# Side chains at an antibody interface with a FlbD family protein

The target was a flagellar FlbD family protein from Bacilli: MIELTKLNGETFTLHAVWIEHIQAFPDTTITLTSGKKFVVLEKPEEVKARVMTFYQTASPYSTCLHPQKEESK

The starting antibody Fv, numbered sequentially along each chain, was: VH: QVQLVQSGAEVKKPGASVKVSCKASGYSFLSYLMHWVRQAPGQGLEWMGYIQVYDGRAKYAQNFQDRVTMTRDTSISTAYMELSRLRSDDTAVYYCARDLEENELDGLAYWGQGTTVTVSS VL: DIVMSQSPSSLSASVGDRVTITCKSSQSLTHSSSGVNDLAWYQQKPGKSPKLLIYWADRLESGVPDRFSGSGSGTDFTLTISSLQPEDFATYYCQQDDSWFTFGQGTKLEIK

In silico complex, binder last:
């Protein structure tokens, strides 16, 4: 889950796995896997950074590449 | 019901400015973009820009970047479009329009009635 | 900038005819994962504001008769009226919202 901001300034959370596209045309638009184009107040770079952080910290597959060991963090 | 009610017709001389208003009702004004689209007599539709109503930031089509200003007054649910340094080819009907769903870019489902601006010497 | 081109510029037809209007974009409007197209169709009658007919290239807006349909993907899109009615004589515009916002130049549909 990543936190984003609606046009009215209210925050919401979104599953990063549902994001197909992140564009700024002209404002930051997130295209969901459903095809819906959702406008957010964050800059594209900020949304991309939150998505990358989500996958880097939440990936069960990365953890399972060495199934007998998990790093303590 | 959603309504967008625009200010009345304007007649201007070249070099002047015009400010068109668009009063919104029947929905959460802050939750949507407000678009402005114009149509010269006998011509097609031309997108001019939009304003993010909540924070007041606007984005303009390149052709209008130097001459258009879009603002709003959230206390009266009203958006404004001001076009400066008017030329005769700015004679057109000017529309405000709102997207179909909040926070989405699907299509412009709600339109004002249009404001005729005539620029003549 | 994405350029939108419509054809024909004008068209004469009779009540009951099947009518096809095309719209071509200078870039693909198709999202690779969802298959959704960032294209809308509008109808405008003289002296009236435009009316949204179709969004996502093929989705009918609420209250639009099902004789209207949209199709296409990539750069080529079509609006079809399966059996023309007297109230369908109007000008039709396509519009992309994939990158900024651009209208086609319009197609005027006239009674023959």
């Amino acid at each position: 889950m990543i936190e984003l901001t609606k046009l009215n300034g209210e925050t919401f959370t979104l599953h990063a796995v549902w994001i197909e596209h992140i564009q700024a045309f002209p404002d930051t638009t997130i295209t969901l896997t459903s095809g819906k184009k959702f406008v957010v107040l964050e800059k594209p770079e900020e949304v991309k950074a939150r998505v990358m952080t989500f996958y880097q910290t939440a990936s069960p597959y990365s953890t399972c590449l060495h199934p007998q060991k998990e790093e303590s963090k | 019901q959603v309504q967008l009610v625009q200010s009345g017709a304007e007649v201007k001389k070249p070099g002047a400015s015009v400010k068109v208003s668009c009063k919104a009702s029947g929905y959460s004004f802050l939750s949507y973009l407000m678009h402005w689209v114009r149509q010269a007599p006998g011509q097609g539709l031309e997108w001019m820009g939009y304003i993010q109503v909540y924070d007041g930031r606007a984005k303009y089509a390149q052709n209008f970047q130097d001459r258009v200003t879009m603002t709003r007054d959230t206390s009266i649910s009203t958006a404004y479009m001001e076009l400066s340094r008017l030329r005769s080819d700015d004679t057109a009907v000017y529309y405000c329009a709102r997207d179909l769903e909040e926070n989405e870019l699907d299509g412009l489902a709600y339109w004002g009635q249009g404001t005729t601006v005539t620029v003549s010497s | 900038d994405i350029v939108m081109s419509q054809s024909p510029s004008s068209l004469s037809a009779s009540v009951g005819d099947r009518v096809t209007i095309t719209c071509k974009s200078s870039q693909s409007l198709t999202h690779s994962s969802s298959g959704v197209n960032d294209l809308a169709w509008y109808q405008q009658k003289p002296g009236k504001s435009p009316k949204l007919l179709i969004y996502w290239a093929d989705r009918l807006e609420s209250g639009v008769p099902d004789r209207f349909s949209g199709s296409g993907s990539g750069t080529d899109f079509t609006l079809t009226i399966s059996s023309l009615q007297p109230e369908d004589f109007a000008t039709y515009y396509c519009q992309q919202d994939d990158s900024w916002f651009t209208f086609g130049q319009g197609t005027k549909l006239e009674i023959k």

All structures and outcomes here are computed predictions, and none was checked by experiment.

## The rim and the heavy CDR3 loop

The first step put isoleucine in place of heavy Leu30, a CDR1 residue that only grazed target Leu7 and Asn8. Predicted affinity was essentially unchanged, so leucine stayed. Isoleucine packed against target Asn8, but heavy Leu105 lost its packing on target Lys37, and the two effects may have cancelled.

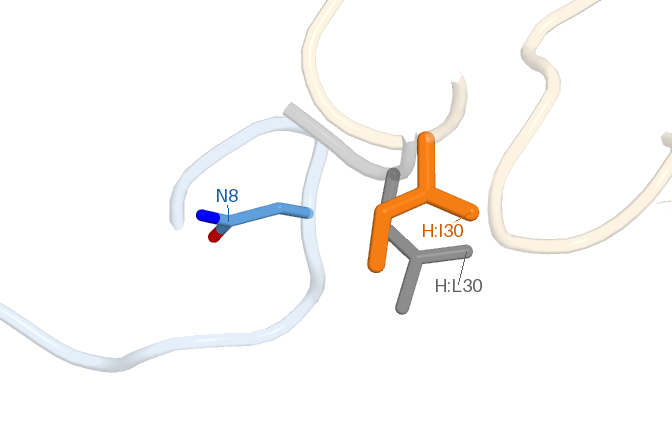
Isoleucine in place of heavy Leu30 near target Asn8, with the old side chain gray, the new one orange and the target blue. The close-ups each come from a single predicted structure, whose polar contacts are dashed; some don't hold up in repeat predictions, and the text doesn't count them.

Next came asparagine in place of light Asp98, in CDR3 at the fringe of target Phe25 and Lys37. This ranked higher and became the best design so far. Asparagine was just as peripheral, but heavy Asn103 gained a hydrogen bond to the backbone of target Leu7. The local contacts did not explain the improvement.

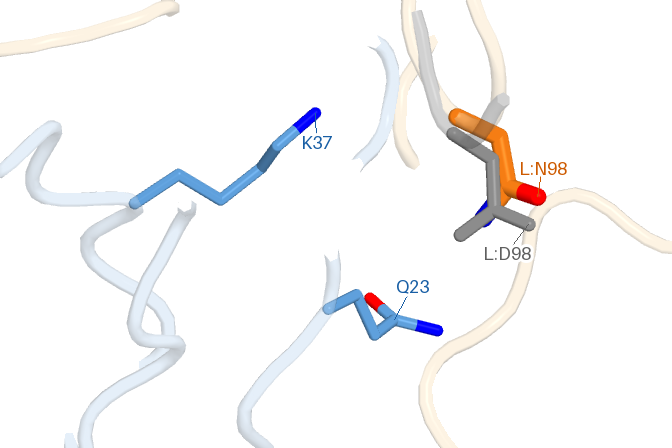
Asparagine in place of light Asp98, with target Gln23 and Lys37.

Serine was then tried in place of heavy Asn103, a CDR3 residue that lay against target Lys6, Leu7 and Phe38 and hydrogen-bonded to the target backbone at Leu7 and Val39. Predicted affinity fell, and the swap was dropped. No reliable pose emerged, though serine may be too short to bridge both backbone sites.

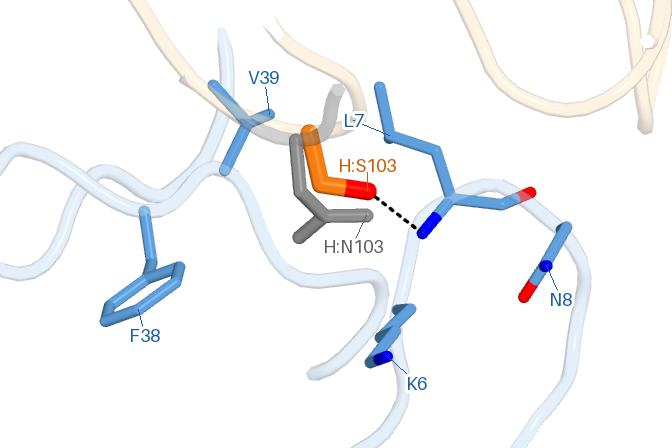
Serine in place of heavy Asn103, with target Lys6, Leu7, Phe38 and Val39.

The following step put isoleucine in place of heavy Leu105, which paired backbone to backbone with target Lys37 and packed against target Lys37 and Val39. This design was predicted to bind more tightly and was carried forward. The contacts were the same; perhaps a β-branched residue better favored the extended backbone needed to pair with a target strand.

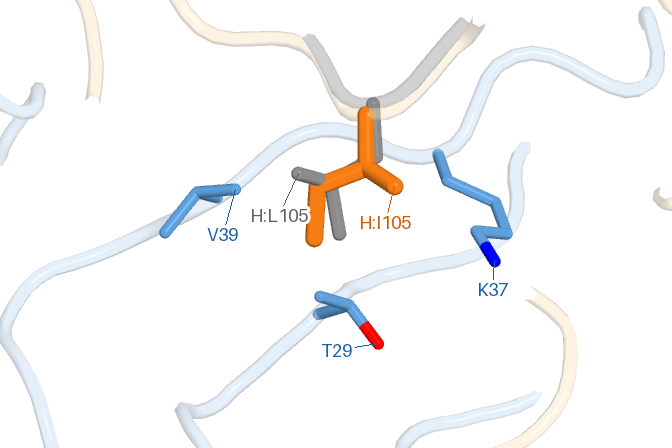
Isoleucine in place of heavy Leu105, beside target Thr29, Lys37 and Val39.

Back at the rim, threonine went in place of heavy Leu30, which by now rested on target Asn8. It came out behind the best design so far in the prediction. Threonine only brushed target Leu7 and Asn8. Since isoleucine had been tolerated, the position seemed to prefer a larger nonpolar side chain.

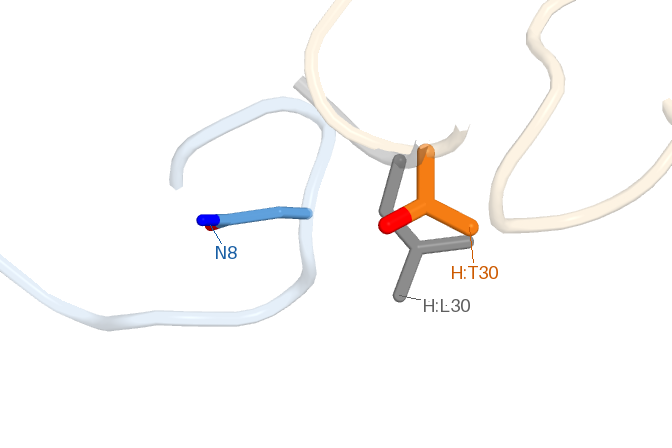
Threonine in place of heavy Leu30, near target Asn8.

Serine in place of heavy Asn103 was tried again, now alongside heavy Ile105, with the asparagine still bridging target Leu7 and Val39. Predicted affinity fell sharply. Serine kept the hydrogen bond to target Leu7 and the main-chain pairing with target Val39, but lost the side-chain bond to that valine's backbone and the packing on target Lys6. The amide's longer reach probably mattered.

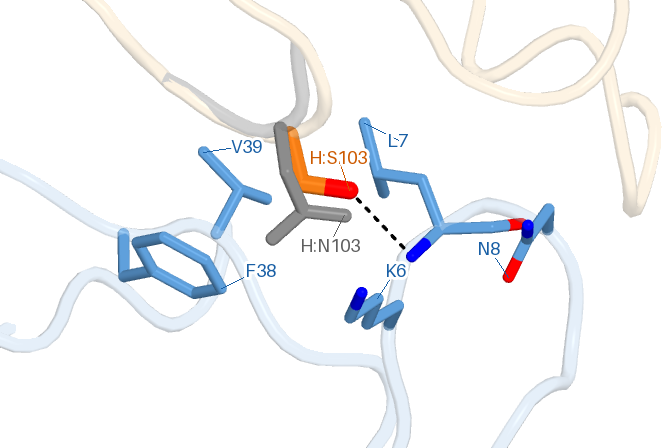
Serine in place of heavy Asn103, among target Lys6, Leu7, Asn8, Phe38 and Val39.

## The target strands and the loop at Phe25

In light CDR1, tyrosine went in place of His31, which sat against target Thr31. The variant ranked lower. Tyrosine packed on target His21 and Thr31 and hydrogen-bonded to target Gln23 and Thr31, while light Phe101 gained contact with target Pro26. However, light Asp97 lost its salt bridge to target Lys37, which may have outweighed those additions.

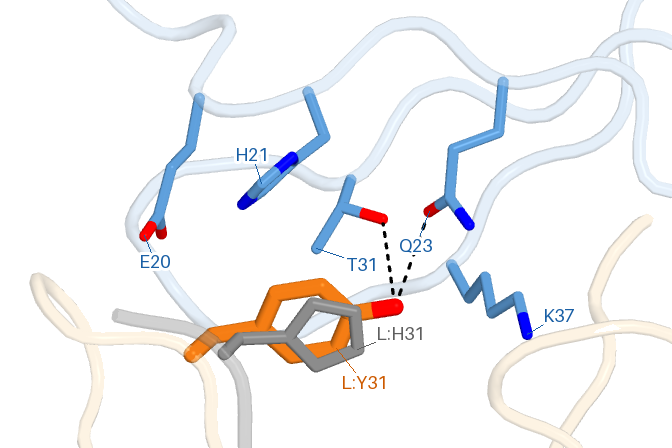
Tyrosine in place of light His31, with target His21, Gln23, Thr31 and Lys37.

Another step put valine in place of heavy Asn103, the link to the target backbone at Leu7 and Val39. The design was predicted to bind far more weakly and could not be placed with confidence. Valine has no side-chain group for hydrogen bonding, so this result, like those for serine, suggested a need for the amide.

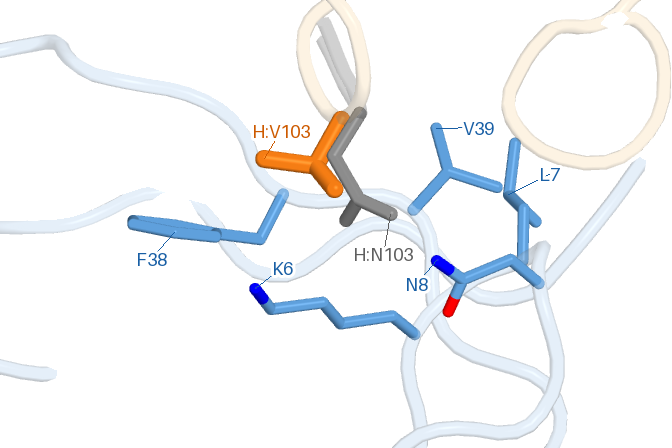
Valine in place of heavy Asn103, with target Lys6, Leu7, Phe38 and Val39.

Arginine was tried in place of light Asp38, a CDR1 residue salt-bridged to target Lys37. This swap was expected to hurt badly. There was no trustworthy structure to inspect, but the reversal would presumably remove the bridge and set a bulky positive group beside the lysine.

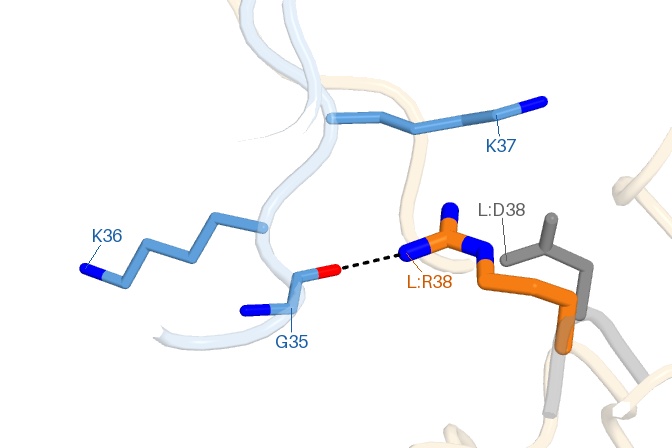
Arginine in place of light Asp38, near target Gly35, Lys36 and Lys37.

In light CDR3, valine went in place of Trp100, which lay against target Phe25 and Pro26 and shared a backbone hydrogen bond with the former. The design ranked far lower, and its pose was uncertain. A small branched side chain probably could not cover the two target rings as the broad indole had.

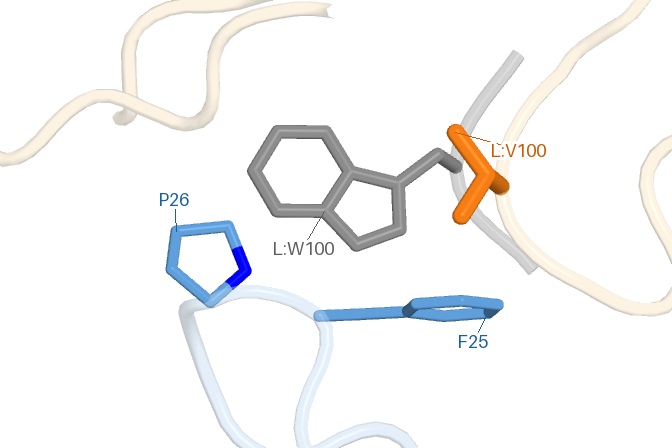
Valine in place of light Trp100, beside target Phe25 and Pro26.

## The heavy CDR2 and CDR3 loops

Glutamate in place of heavy Arg57 changed a CDR2 residue that hydrogen-bonded to the backbone of target Leu41. Predicted affinity fell. Although heavy Gln52 gained packing on target Asp27, the arginine's bond was gone and glutamate sat close to that same aspartate, where repulsion likely added to the cost.

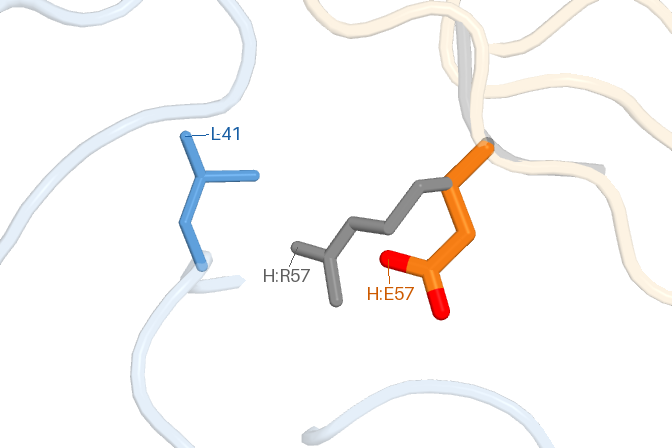
Glutamate in place of heavy Arg57, near target Leu41.

Phenylalanine then went in place of heavy Ile105, which ran along the target strand at Lys37 and Val39. It came out far behind in the prediction, and isoleucine stayed. No dependable pose was obtained. Leucine and isoleucine had both fitted, so the ring may have been too bulky to allow the backbone pairing.

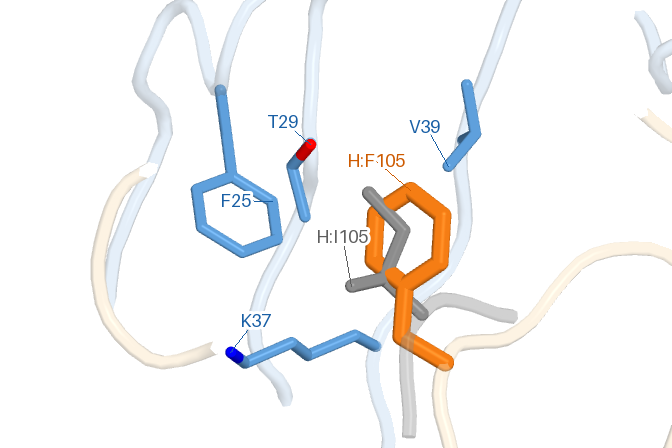
Phenylalanine in place of heavy Ile105, with target Phe25, Thr29, Lys37 and Val39.

The next swap was isoleucine in place of heavy Gln52, a CDR2 residue that touched target Leu7 and hydrogen-bonded to target Asp27. Predicted affinity rose, making this the best design so far. Isoleucine gave up the hydrogen bond and packed against target Leu7, Asp27 and Leu41. Nonpolar contact with both leucines was apparently worth more than a polar bond that had to compete with water.

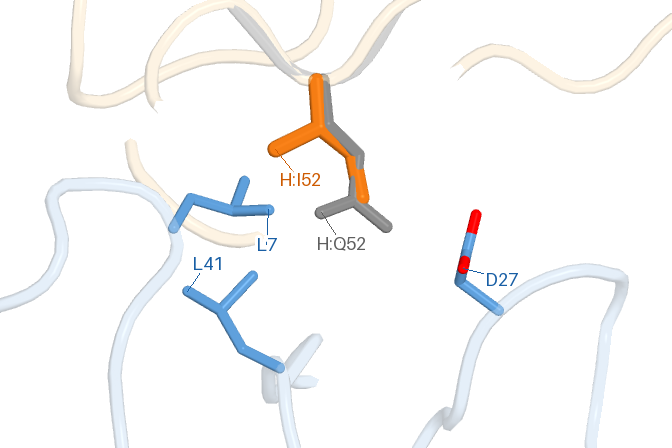
Isoleucine in place of heavy Gln52, among target Leu7, Asp27 and Leu41.

## The light loops and heavy CDR1

Isoleucine was also tried in place of light Trp100, which still covered target Phe25 and Pro26. The design was predicted to bind much more weakly. Isoleucine scarcely reached target Phe25, and light Ser99 lost its packing there too. Farther away, heavy Ile52 came off target Leu41 and light Ser33 lost its bond to target Glu20. Together with the valine result, this suggested that the indole helped seat the wider interface.

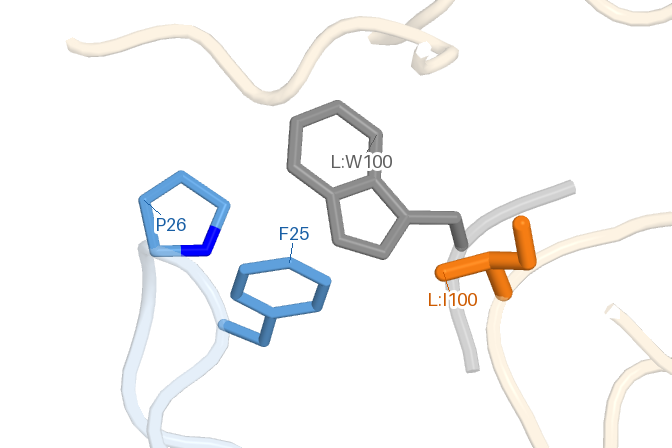
Isoleucine in place of light Trp100, beside target Phe25 and Pro26.

Leucine went in place of light Ser33, a CDR1 residue that touched target Glu20 and bonded to it through the serine's backbone. The ranking hardly moved, and serine was retained. Leucine kept the packing without the hydrogen bond, so that bond was perhaps dispensable or offset by the larger side chain.

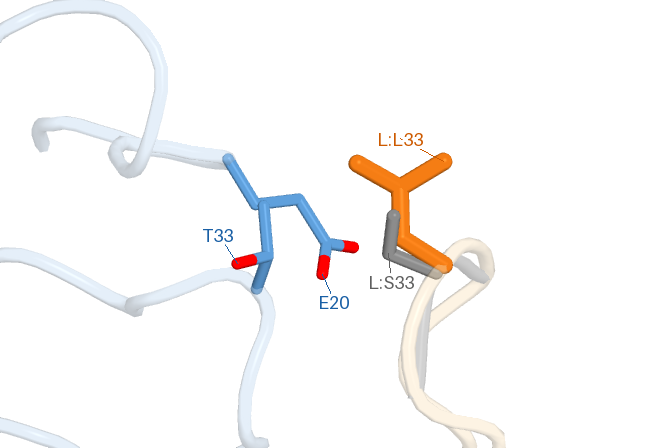
Leucine in place of light Ser33, near target Glu20 and Thr33.

In heavy CDR1, lysine was tried in place of Tyr32, which made only glancing contact with target Leu7. Predicted affinity fell steeply. Lysine touched the target just as little, and heavy Leu30 lost its packing on target Asn8. That change hardly explained so large a fall; the aromatic ring may have supported the loop's shape.

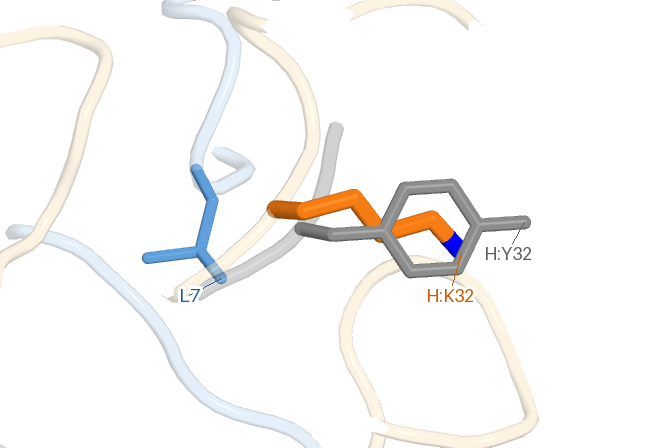
Lysine in place of heavy Tyr32, near target Leu7.

Next door, valine went in place of heavy Leu33, which packed against target Leu7. The swap was expected to hurt and was not kept. Valine still touched the same target residue, although its shorter side chain may have fitted less snugly.

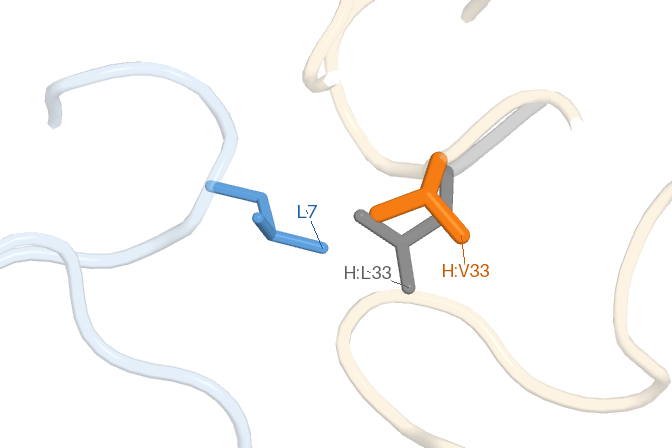
Valine in place of heavy Leu33, beside target Leu7.

## The whole interface

The best design overall carried asparagine in place of light Asp98, isoleucine in place of heavy Leu105 and isoleucine in place of heavy Gln52. It ranked far higher than the start, and its interface was modelled with moderate confidence.

Its sequence was: VH: QVQLVQSGAEVKKPGASVKVSCKASGYSFLSYLMHWVRQAPGQGLEWMGYIIVYDGRAKYAQNFQDRVTMTRDTSISTAYMELSRLRSDDTAVYYCARDLEENEIDGLAYWGQGTTVTVSS VL: DIVMSQSPSSLSASVGDRVTITCKSSQSLTHSSSGVNDLAWYQQKPGKSPKLLIYWADRLESGVPDRFSGSGSGTDFTLTISSLQPEDFATYYCQQDNSWFTFGQGTKLEIK

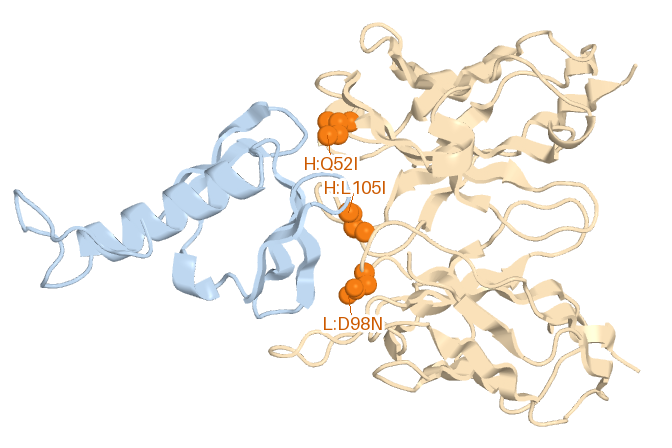
The final complex, with the target pale blue, the binder pale orange and the side chains that differ from the start as orange spheres.

Along the target strand from Lys37 to Val39, the predictions favored backbone pairing, with asparagine at heavy 103 and isoleucine at heavy 105. Around target Leu7 they favored aliphatic packing from heavy Leu33 and Ile52, with heavy Arg57 reaching the backbone of target Leu41. On the light chain, they favored Trp100 over target Phe25 and Pro26, and the acidic pair of light Asp38 and Asp97 against target Lys37. At the margins, they preferred neutral asparagine at light 98, tyrosine at heavy 32, and leucine or isoleucine at heavy 30.

The predictions argued against shrinking heavy Asn103, heavy Leu33 or light Trp100, against bulky rings at heavy 105 or light 31, and against placing like charges beside target Lys37 or Asp27.